The starting design is a nanobody modelled against the strands and adjoining loops of a DUF2262 domain-containing protein from Flavobacteriaceae. All structures and binding effects described here are computed predictions, not measurements.

Target: MKITKEKLDKDLDIEGSYKIIVTLNTKKIDLRLDPDDATIEETIVLANKLLENFEFYEKKAKDAIVRDFLDNYNENWADEKNGHPQLEEQGFRNNLELNGINFLSKDSIDVFYNENGMFGNHSLIAQSFDGENFDDSTMYG

Starting nanobody, numbered sequentially rather than by an antibody scheme: QVQLQESGGGLVQAGGSLRLSCAASGNTIFIGREGWYRQAPGKEREFVAAIISPRYTKYADSVKGRFTISRDNAKNTVYLQMNSLKPEDTAVYYCASGYKRYWGQGTQVTVSS

Backbone model:
Amino acid sequence: MKITKEKLDKDLDIEGSYKIIVTLNTKKIDLRLDPDDATIEETIVLANKLLENFEFYEKKAKDAIVRDFLDNYNENWADEKNGHPQLEEQGFRNNLELNGINFLSKDSIDVFYNENGMFGNHSLIAQSFDGENFDDSTMYG
Amino acid sequence: QVQLQESGGGLVQAGGSLRLSCAASGNTIFIGREGWYRQAPGKEREFVAAIISPRYTKYADSVKGRFTISRDNAKNTVYLQMNSLKPEDTAVYYCASGYKRYWGQGTQVTVSS
């Protein structure tokens, strides 16, 4: 899938932001493009870079989330009596469901994952600040 | 829900400084990216600064080196320190959170020559 400016819809609720729905791995995924200090064309380049090699970048995104949250889940959120067992890396990855991707400026990407109840129904976000590596992650919601 | 309140605006002479504050309430633990935007009369709202993560900030070219965004998580407040103010900085300044989903009411900054 390749994004062009003509395929984008302006976000009626968020001035200066754009949105599009794309199909990734047979699922429809909401994308948001927010140029802020860049041009919309630069933000489109960033988005197409990720989409062209999506499996590669998604692995990096999930690696960051596993690195930052797996141990926290097992130590502080796992509860065998309530259906939240201790997990190994693969089990934790299997609970991550892609929800959306925000492309910001020319070099910032937030990849949103549903966590299927591991943390009480929050979003987990893998963050890139260079458009290439996902060095940070956070919880949102 | 998140509620945002700006303060610290006012009238200042060119070359002066102001510090804007944006206090958040509601779902403060999970507030996403925070930023400042401004709107001068007859113009569209424009990006000023964002604090994207605890250590990463971005600035519009027109304010780089003069403005500093920061966040105090203990006070649940985002700041915009504005130095070396110019008449061109005159605008209503708005803070935003939640990927621009939540906005404050705005605070007027007026820079006189």

In the binder's CDR1, Arg33 lies against target Leu104 and forms a salt bridge with Asp110. In CDR2, Ile52, Ser53 and Tyr56 gather around target Phe129, while Lys58 pairs with target Asp37 and Asp107. In CDR3, Tyr99 meets target Asp110, Phe112 and Tyr140, Lys100 pairs with target Asp34 and Asp36, and Arg101 hydrogen-bonds to target Tyr140. Framework residues Tyr37 and Phe47 also reach target Asp36. This design is the first baseline, and each variant makes replacements in the current baseline binder.

What happens with p.Arg33Lys in CDR1 and p.Gly98Ile in CDR3?

Result: The pair is predicted to destabilize the complex. Lysine keeps the charge that faces target Asp110 but has less reach, and isoleucine adds bulk where glycine grazes target Tyr140. Either could matter, but the variant cannot be placed reliably.

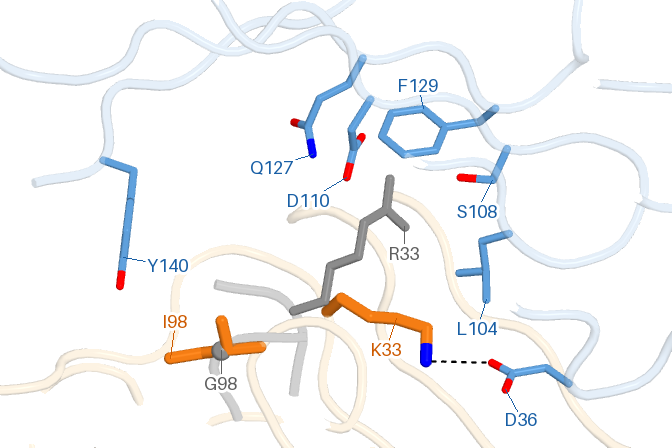
Replacements p.Arg33Lys and p.Gly98Ile, with old side chains gray, new ones orange, and target residues, including Asp110 and Tyr140, blue. The close-ups each come from a single predicted structure, whose polar contacts are dashed; the text follows the consensus of the predictions, so the two can differ.

How does the binder fare with p.Phe30Asn in CDR1 and p.Lys58Arg in CDR2?

Result: These replacements are predicted to stabilize the complex, and both enter the baseline. Asn30 rests on target Tyr140, whereas phenylalanine had no lasting partner. Arg58 keeps the salt bridge to target Asp107 and lies against Asp37 and Ser105, while binder Ile52 gains target Leu104. The added packing may explain the gain, though neither replacement can be credited alone.

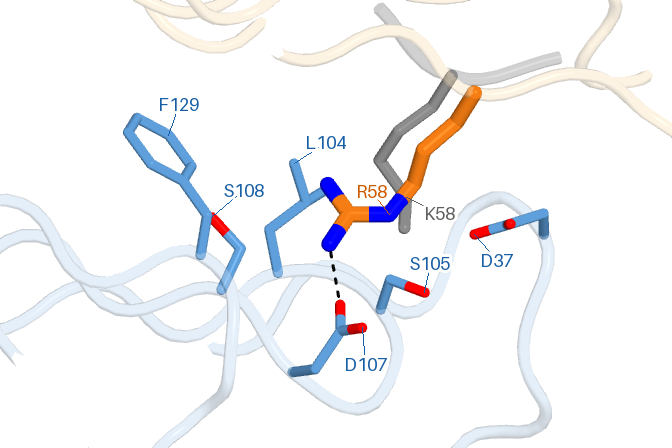
Replacement p.Lys58Arg with target Asp37, Ser105 and Asp107.

What follows from p.Ile52Thr in CDR2 and p.Tyr99Arg in CDR3?

Result: The variant is predicted to destabilize the complex greatly, and its position is uncertain. Threonine offers less nonpolar surface to target Leu104 and Phe129, and arginine lacks the ring that lay against target Phe112 and Tyr140, so both patches may suffer.

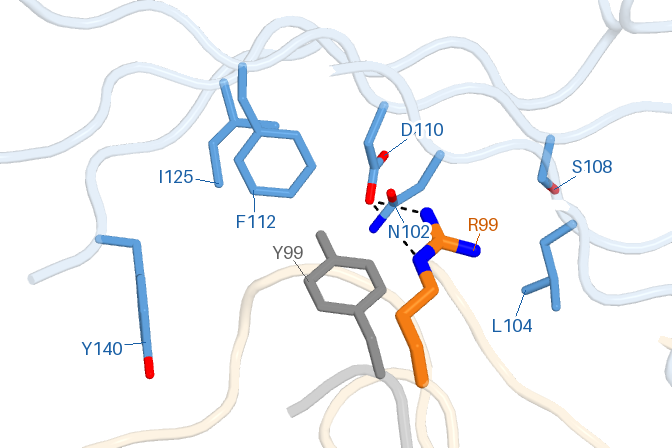
Replacement p.Tyr99Arg with target Asp110, Phe112 and Tyr140.

What if p.Asn30Ile, p.Arg58Phe and p.Tyr99Lys change all three loops together?

Result: Strong destabilization is predicted, with no dependable binding arrangement. Ile30 changes the side chain resting on target Tyr140, Phe58 cannot form a salt bridge with target Asp107, and Lys99 gives up the aromatic ring. Their separate costs are unknown.

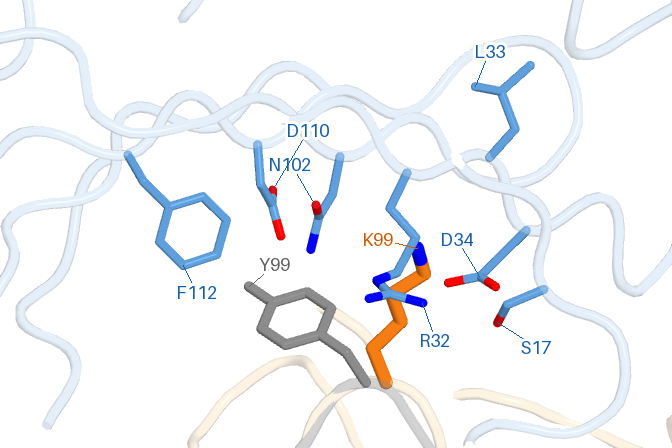
Replacement p.Tyr99Lys, laid onto the baseline pose, with target Asp34, Asp110 and Phe112.

How do p.Tyr56Trp in CDR2 and p.Tyr99Val and p.Lys100Arg in CDR3 work out?

Result: They are predicted to destabilize the complex severely. Trp56 stays on target Phe129 and adds a hydrogen bond to Asp107, and Arg100 pairs with target Asp34 as well as Asp36. However, Val99 trades tyrosine's contacts with target Asp110, Phe112 and Tyr140 for Asp34, and binder Arg58 leaves target Ser105. The new polar contacts apparently do not compensate.

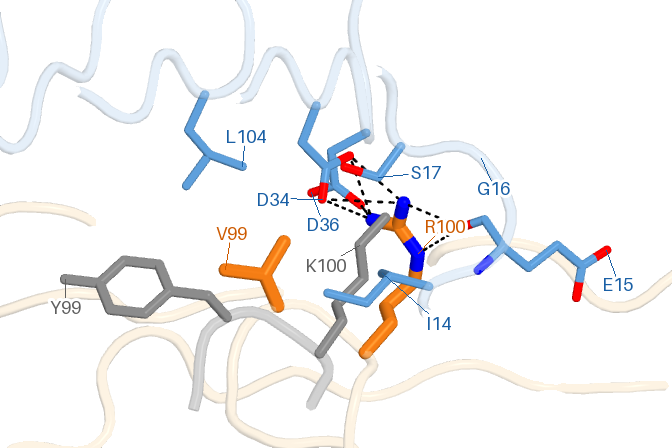
Replacements p.Lys100Arg and p.Tyr99Val with target Glu15, Asp34 and Asp36.

What comes of p.Ile29Gln in CDR1 with p.Lys100Trp?

Result: A large loss of complex stability is predicted, and the new contacts are unresolved. Binder Ile29 had no regular partner, but Lys100 engaged target Ile14, Asp36 and the Glu15 backbone. A bulky, neutral ring probably suits this acidic site poorly.

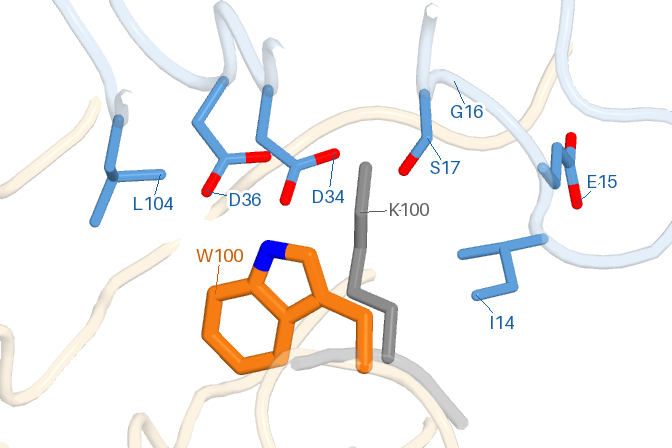
Replacement p.Lys100Trp, laid onto the baseline pose, with target Ile14, Glu15 and Asp36.

What do p.Asn30Gly in CDR1 and p.Tyr59Asn in CDR2 do?

Result: Predicted stability is about unchanged, and the baseline stays. Gly30 only skims target Met139, Tyr140 and Gly141, and Asn59 loses a faint touch on target Asp37. Binder Ile52 gains a backbone hydrogen bond to target Gln127, perhaps offsetting these losses.

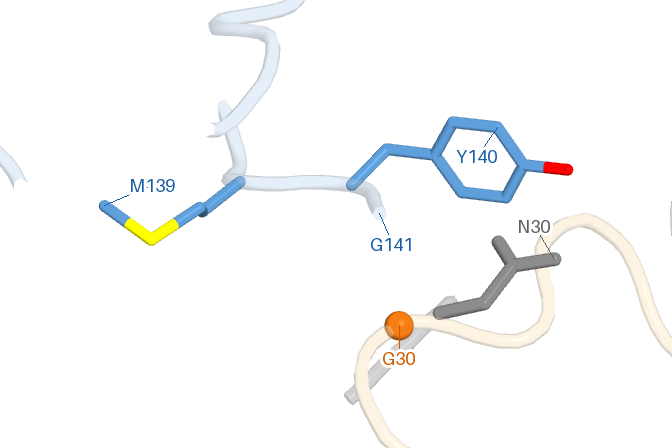
Replacement p.Asn30Gly with target Met139, Tyr140 and Gly141.

How does the complex respond to p.Tyr56Phe and p.Tyr99Asp?

Result: The pair is predicted to destabilize it, and the binder sits differently. Phe56 moves from target Phe129 to Asp34, Asp36 and Leu104. Asp99 pairs with target Arg32 but lies near the like-charged Asp11. An acid may be unwelcome at tyrosine's old site beside target Asp110.

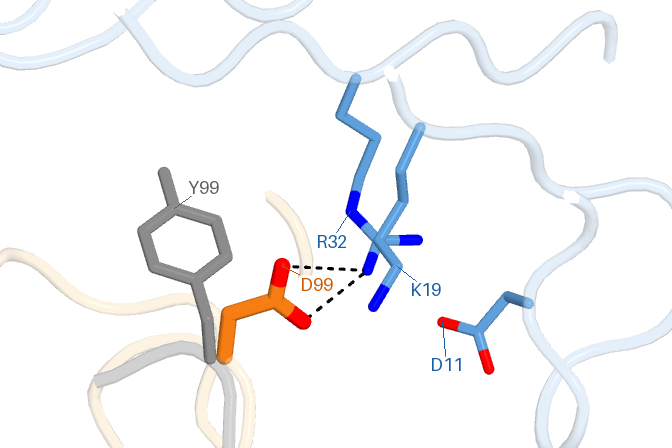
Replacement p.Tyr99Asp with target Asp11 and Arg32, the old binder laid onto the new pose.

What about p.Tyr56Ile and p.Arg58Asn, both in CDR2?

Result: This variant is predicted to destabilize the complex sharply. The ring on target Phe129 and the charge facing target Asp107 both disappear. These are plausible costs, although no trustworthy placement shows what the new side chains do.

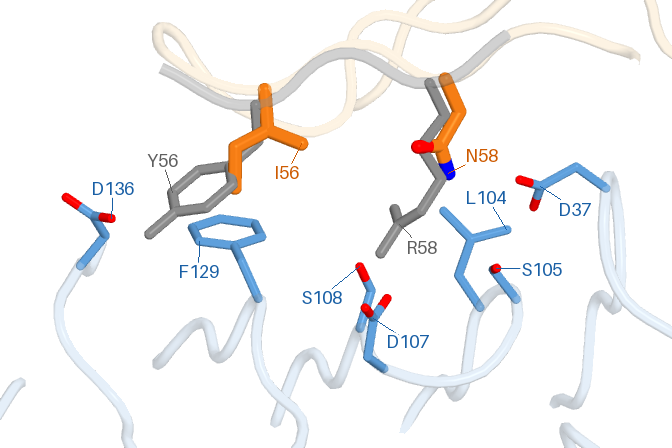
Replacements p.Arg58Asn and p.Tyr56Ile with target Asp37, Asp107 and Phe129.

Where do p.Arg58Gln and p.Lys100Tyr lead?

Result: The complex is predicted to be much less stable, and its geometry is unclear. Both new side chains can hydrogen-bond, but neither can reproduce the old salt bridges to target Asp107 and Asp36. Polarity without charge seems insufficient at one or both sites.

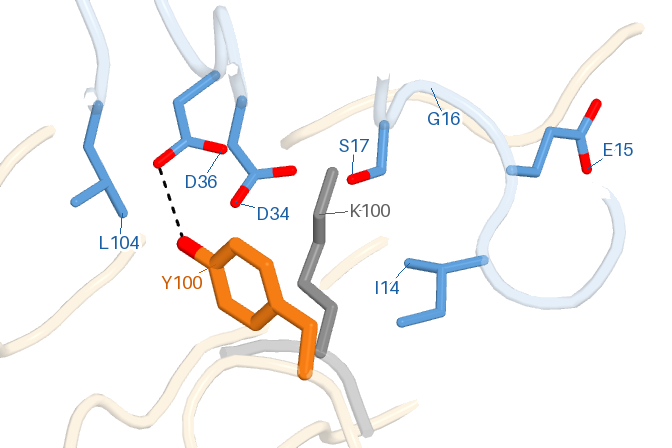
Replacement p.Lys100Tyr with target Ile14, Asp34 and Asp36.

What happens when p.Tyr56Gly accompanies p.Tyr99Val?

Result: Together they are predicted to destabilize the complex. Gly56 and binder Ser53 lose target Phe129, which binder Pro54 and Arg55 now cover, and CDR2 loses packing on target Leu104 and Ser105. Val99 touches target Phe112, Ile125 and Tyr140 and makes a backbone hydrogen bond to Asn102, but lacks tyrosine's bond to Asp110. The repacking seems only a partial substitute.

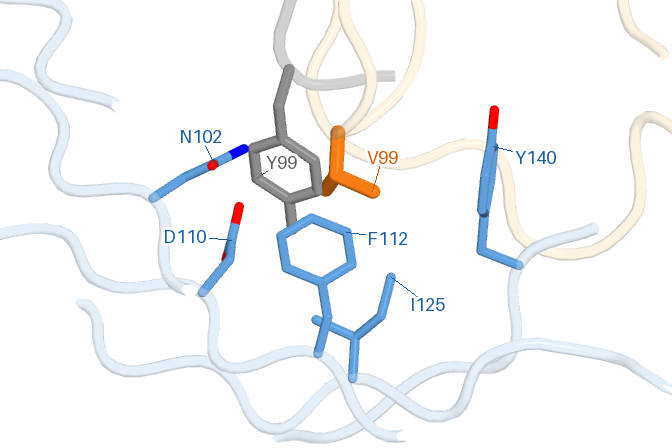
Replacement p.Tyr99Val with target Phe112, Ile125 and Tyr140, the old binder laid onto the new pose.

How do p.Asn30Ala and p.Ile52Leu compare with the baseline?

Result: They are predicted to stabilize the complex greatly, and both are carried forward. Ala30 gives up target Tyr140. Leu52 loses target Leu104, keeps Phe129 and gains a backbone hydrogen bond to Gln127. Binder Ile29 now reaches target His122, and binder Ser53 hydrogen-bonds to target Asp136. Leucine's different branching may help CDR2 settle, but the replacements are not separated, and the contacts do not fully explain so large a gain.

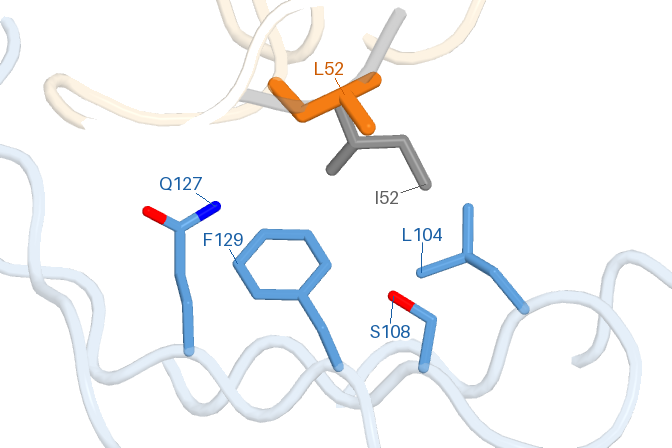
Replacement p.Ile52Leu with target Leu104, Gln127 and Phe129.

What is the effect of p.Ala30Asn, p.Tyr56His and p.Gly98Asp?

Result: The combination is predicted to stabilize the complex and becomes the baseline. Unlike alanine, Asn30 nestles against target Met139, Tyr140 and Gly141, hydrogen-bonding to the Gly141 backbone. Asp98 adds packing and a hydrogen bond to target Tyr140. His56 retains target Phe129 but loses the contact Tyr56 had acquired with target Asp135. Binder Arg58 also gains a salt bridge to target Asp37. A closer fit around the end of the target chain may outweigh the losses.

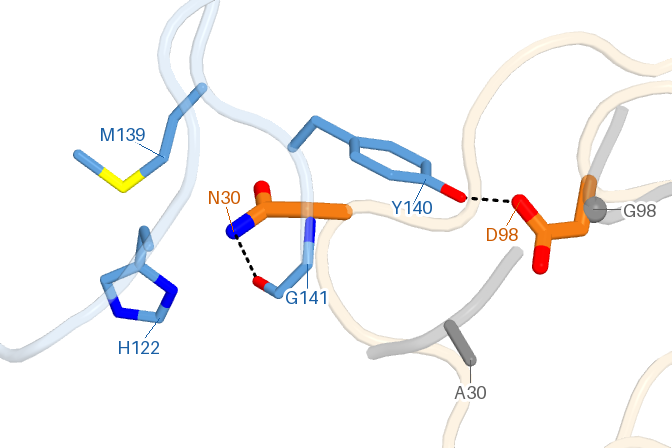
Replacements p.Ala30Asn and p.Gly98Asp with target Met139, Tyr140 and Gly141, the old binder laid onto the new pose.

What if p.Asn30Phe and p.Asp98Gly return those positions to their starting residues?

Result: This is predicted to destabilize the complex strongly. Phe30 finds no lasting partner, Gly98 merely brushes target Tyr140, and binder Lys100 loses packing on target Asp34. Since His56 remains, the comparison supports Asn30 and Asp98 as a pair.

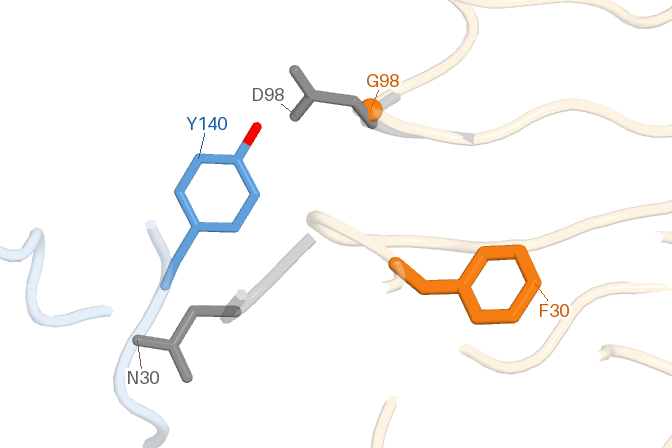
Replacements p.Asn30Phe and p.Asp98Gly with target Tyr140, the old binder laid onto the new pose.

How does a variant with p.Asn30Gly and p.Lys100Gly fare?

Result: It is predicted to destabilize the complex severely and cannot be positioned with confidence. It removes the side chains facing target Gly141 and the acidic Asp34 and Asp36. Gly30 was tolerated earlier, which points toward the loss of Lys100, although that baseline was different.

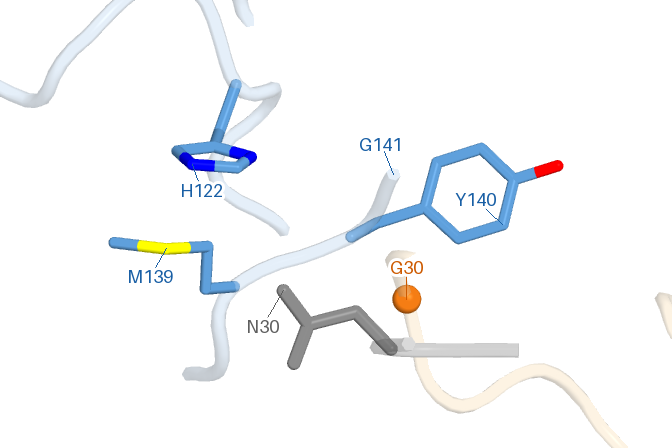
Replacement p.Asn30Gly, laid onto the baseline pose, with target Met139, Tyr140 and Gly141.

What do the CDR3 neighbours p.Lys100His and p.Arg101Ile bring?

Result: Major destabilization is predicted, without a clear binding mode. Histidine is shorter than lysine and mostly neutral, so it probably matches target Asp34 and Asp36 poorly. Ile101 removes a positive charge near target Arg32, but also the side chain of the residue that hydrogen-bonded to target Tyr140.

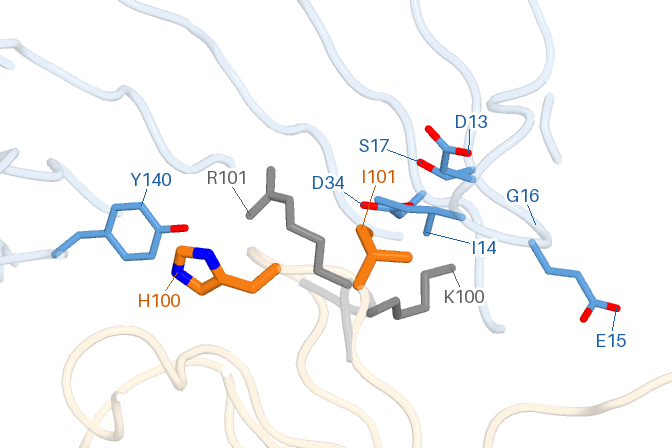
Replacements p.Lys100His and p.Arg101Ile, laid onto the baseline pose, with target Ile14, Asp34 and Tyr140.

What follows from p.Arg58Glu, p.Lys100Arg and p.Arg101Ser?

Result: They are predicted to destabilize the complex greatly, and the binder shifts. Glu58 loses arginine's contacts, plausibly repelled by target Asp37 and Asp107. Arg100 pairs with target Asp34 but not Asp36, and Ser101 leaves target Tyr140, only grazing Ile14 and Arg32. Binder Asn30 also slips from the end of the target chain.

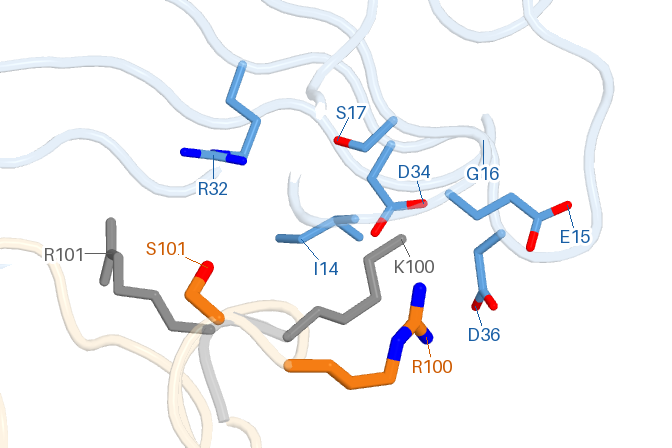
Replacements p.Lys100Arg and p.Arg101Ser with target Arg32, Asp34 and Asp36.

The best design carries p.Phe30Asn, p.Ile52Leu, p.Tyr56His, p.Lys58Arg and p.Gly98Asp. Its interface is confidently modelled, and its complex is predicted to be far more stable than the starting one.

Final nanobody: QVQLQESGGGLVQAGGSLRLSCAASGNTINIGREGWYRQAPGKEREFVAAILSPRHTRYADSVKGRFTISRDNAKNTVYLQMNSLKPEDTAVYYCASDYKRYWGQGTQVTVSS

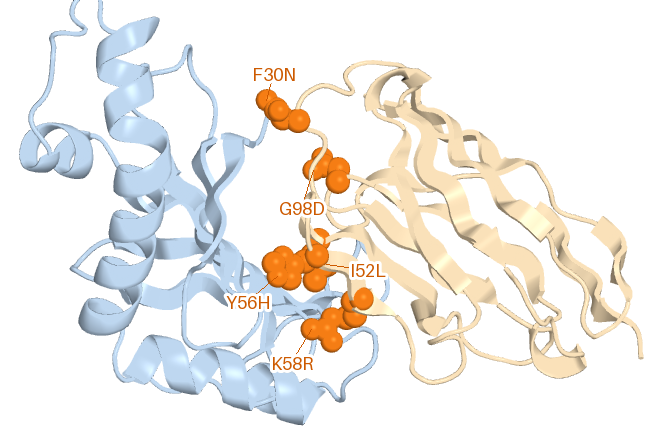
The whole final complex, with the target pale blue, the binder pale orange and side chains that differ from the start as orange spheres.

Against this target, the predictions favor positive side chains facing its acidic patches: binder Arg58 for target Asp37 and Asp107, and binder Lys100 for target Asp34 and Asp36. They favor tyrosine at binder position 99, hydrogen-bonding to target Asp110 while lying on Phe112 and Tyr140. Around target Phe129 they favor leucine at binder position 52 and a ring such as histidine at 56. The polar binder pair Asn30 and Asp98 suits target Tyr140 and Gly141, while the retained binder Arg33 now spans target Asp34, Asn102 and Leu104.

The predictions disfavor neutral or acidic residues at binder position 58, replacing Tyr99, and replacing Lys100, even with arginine. Every variant combines replacements, so these preferences are inferences from recurring patterns rather than isolated effects.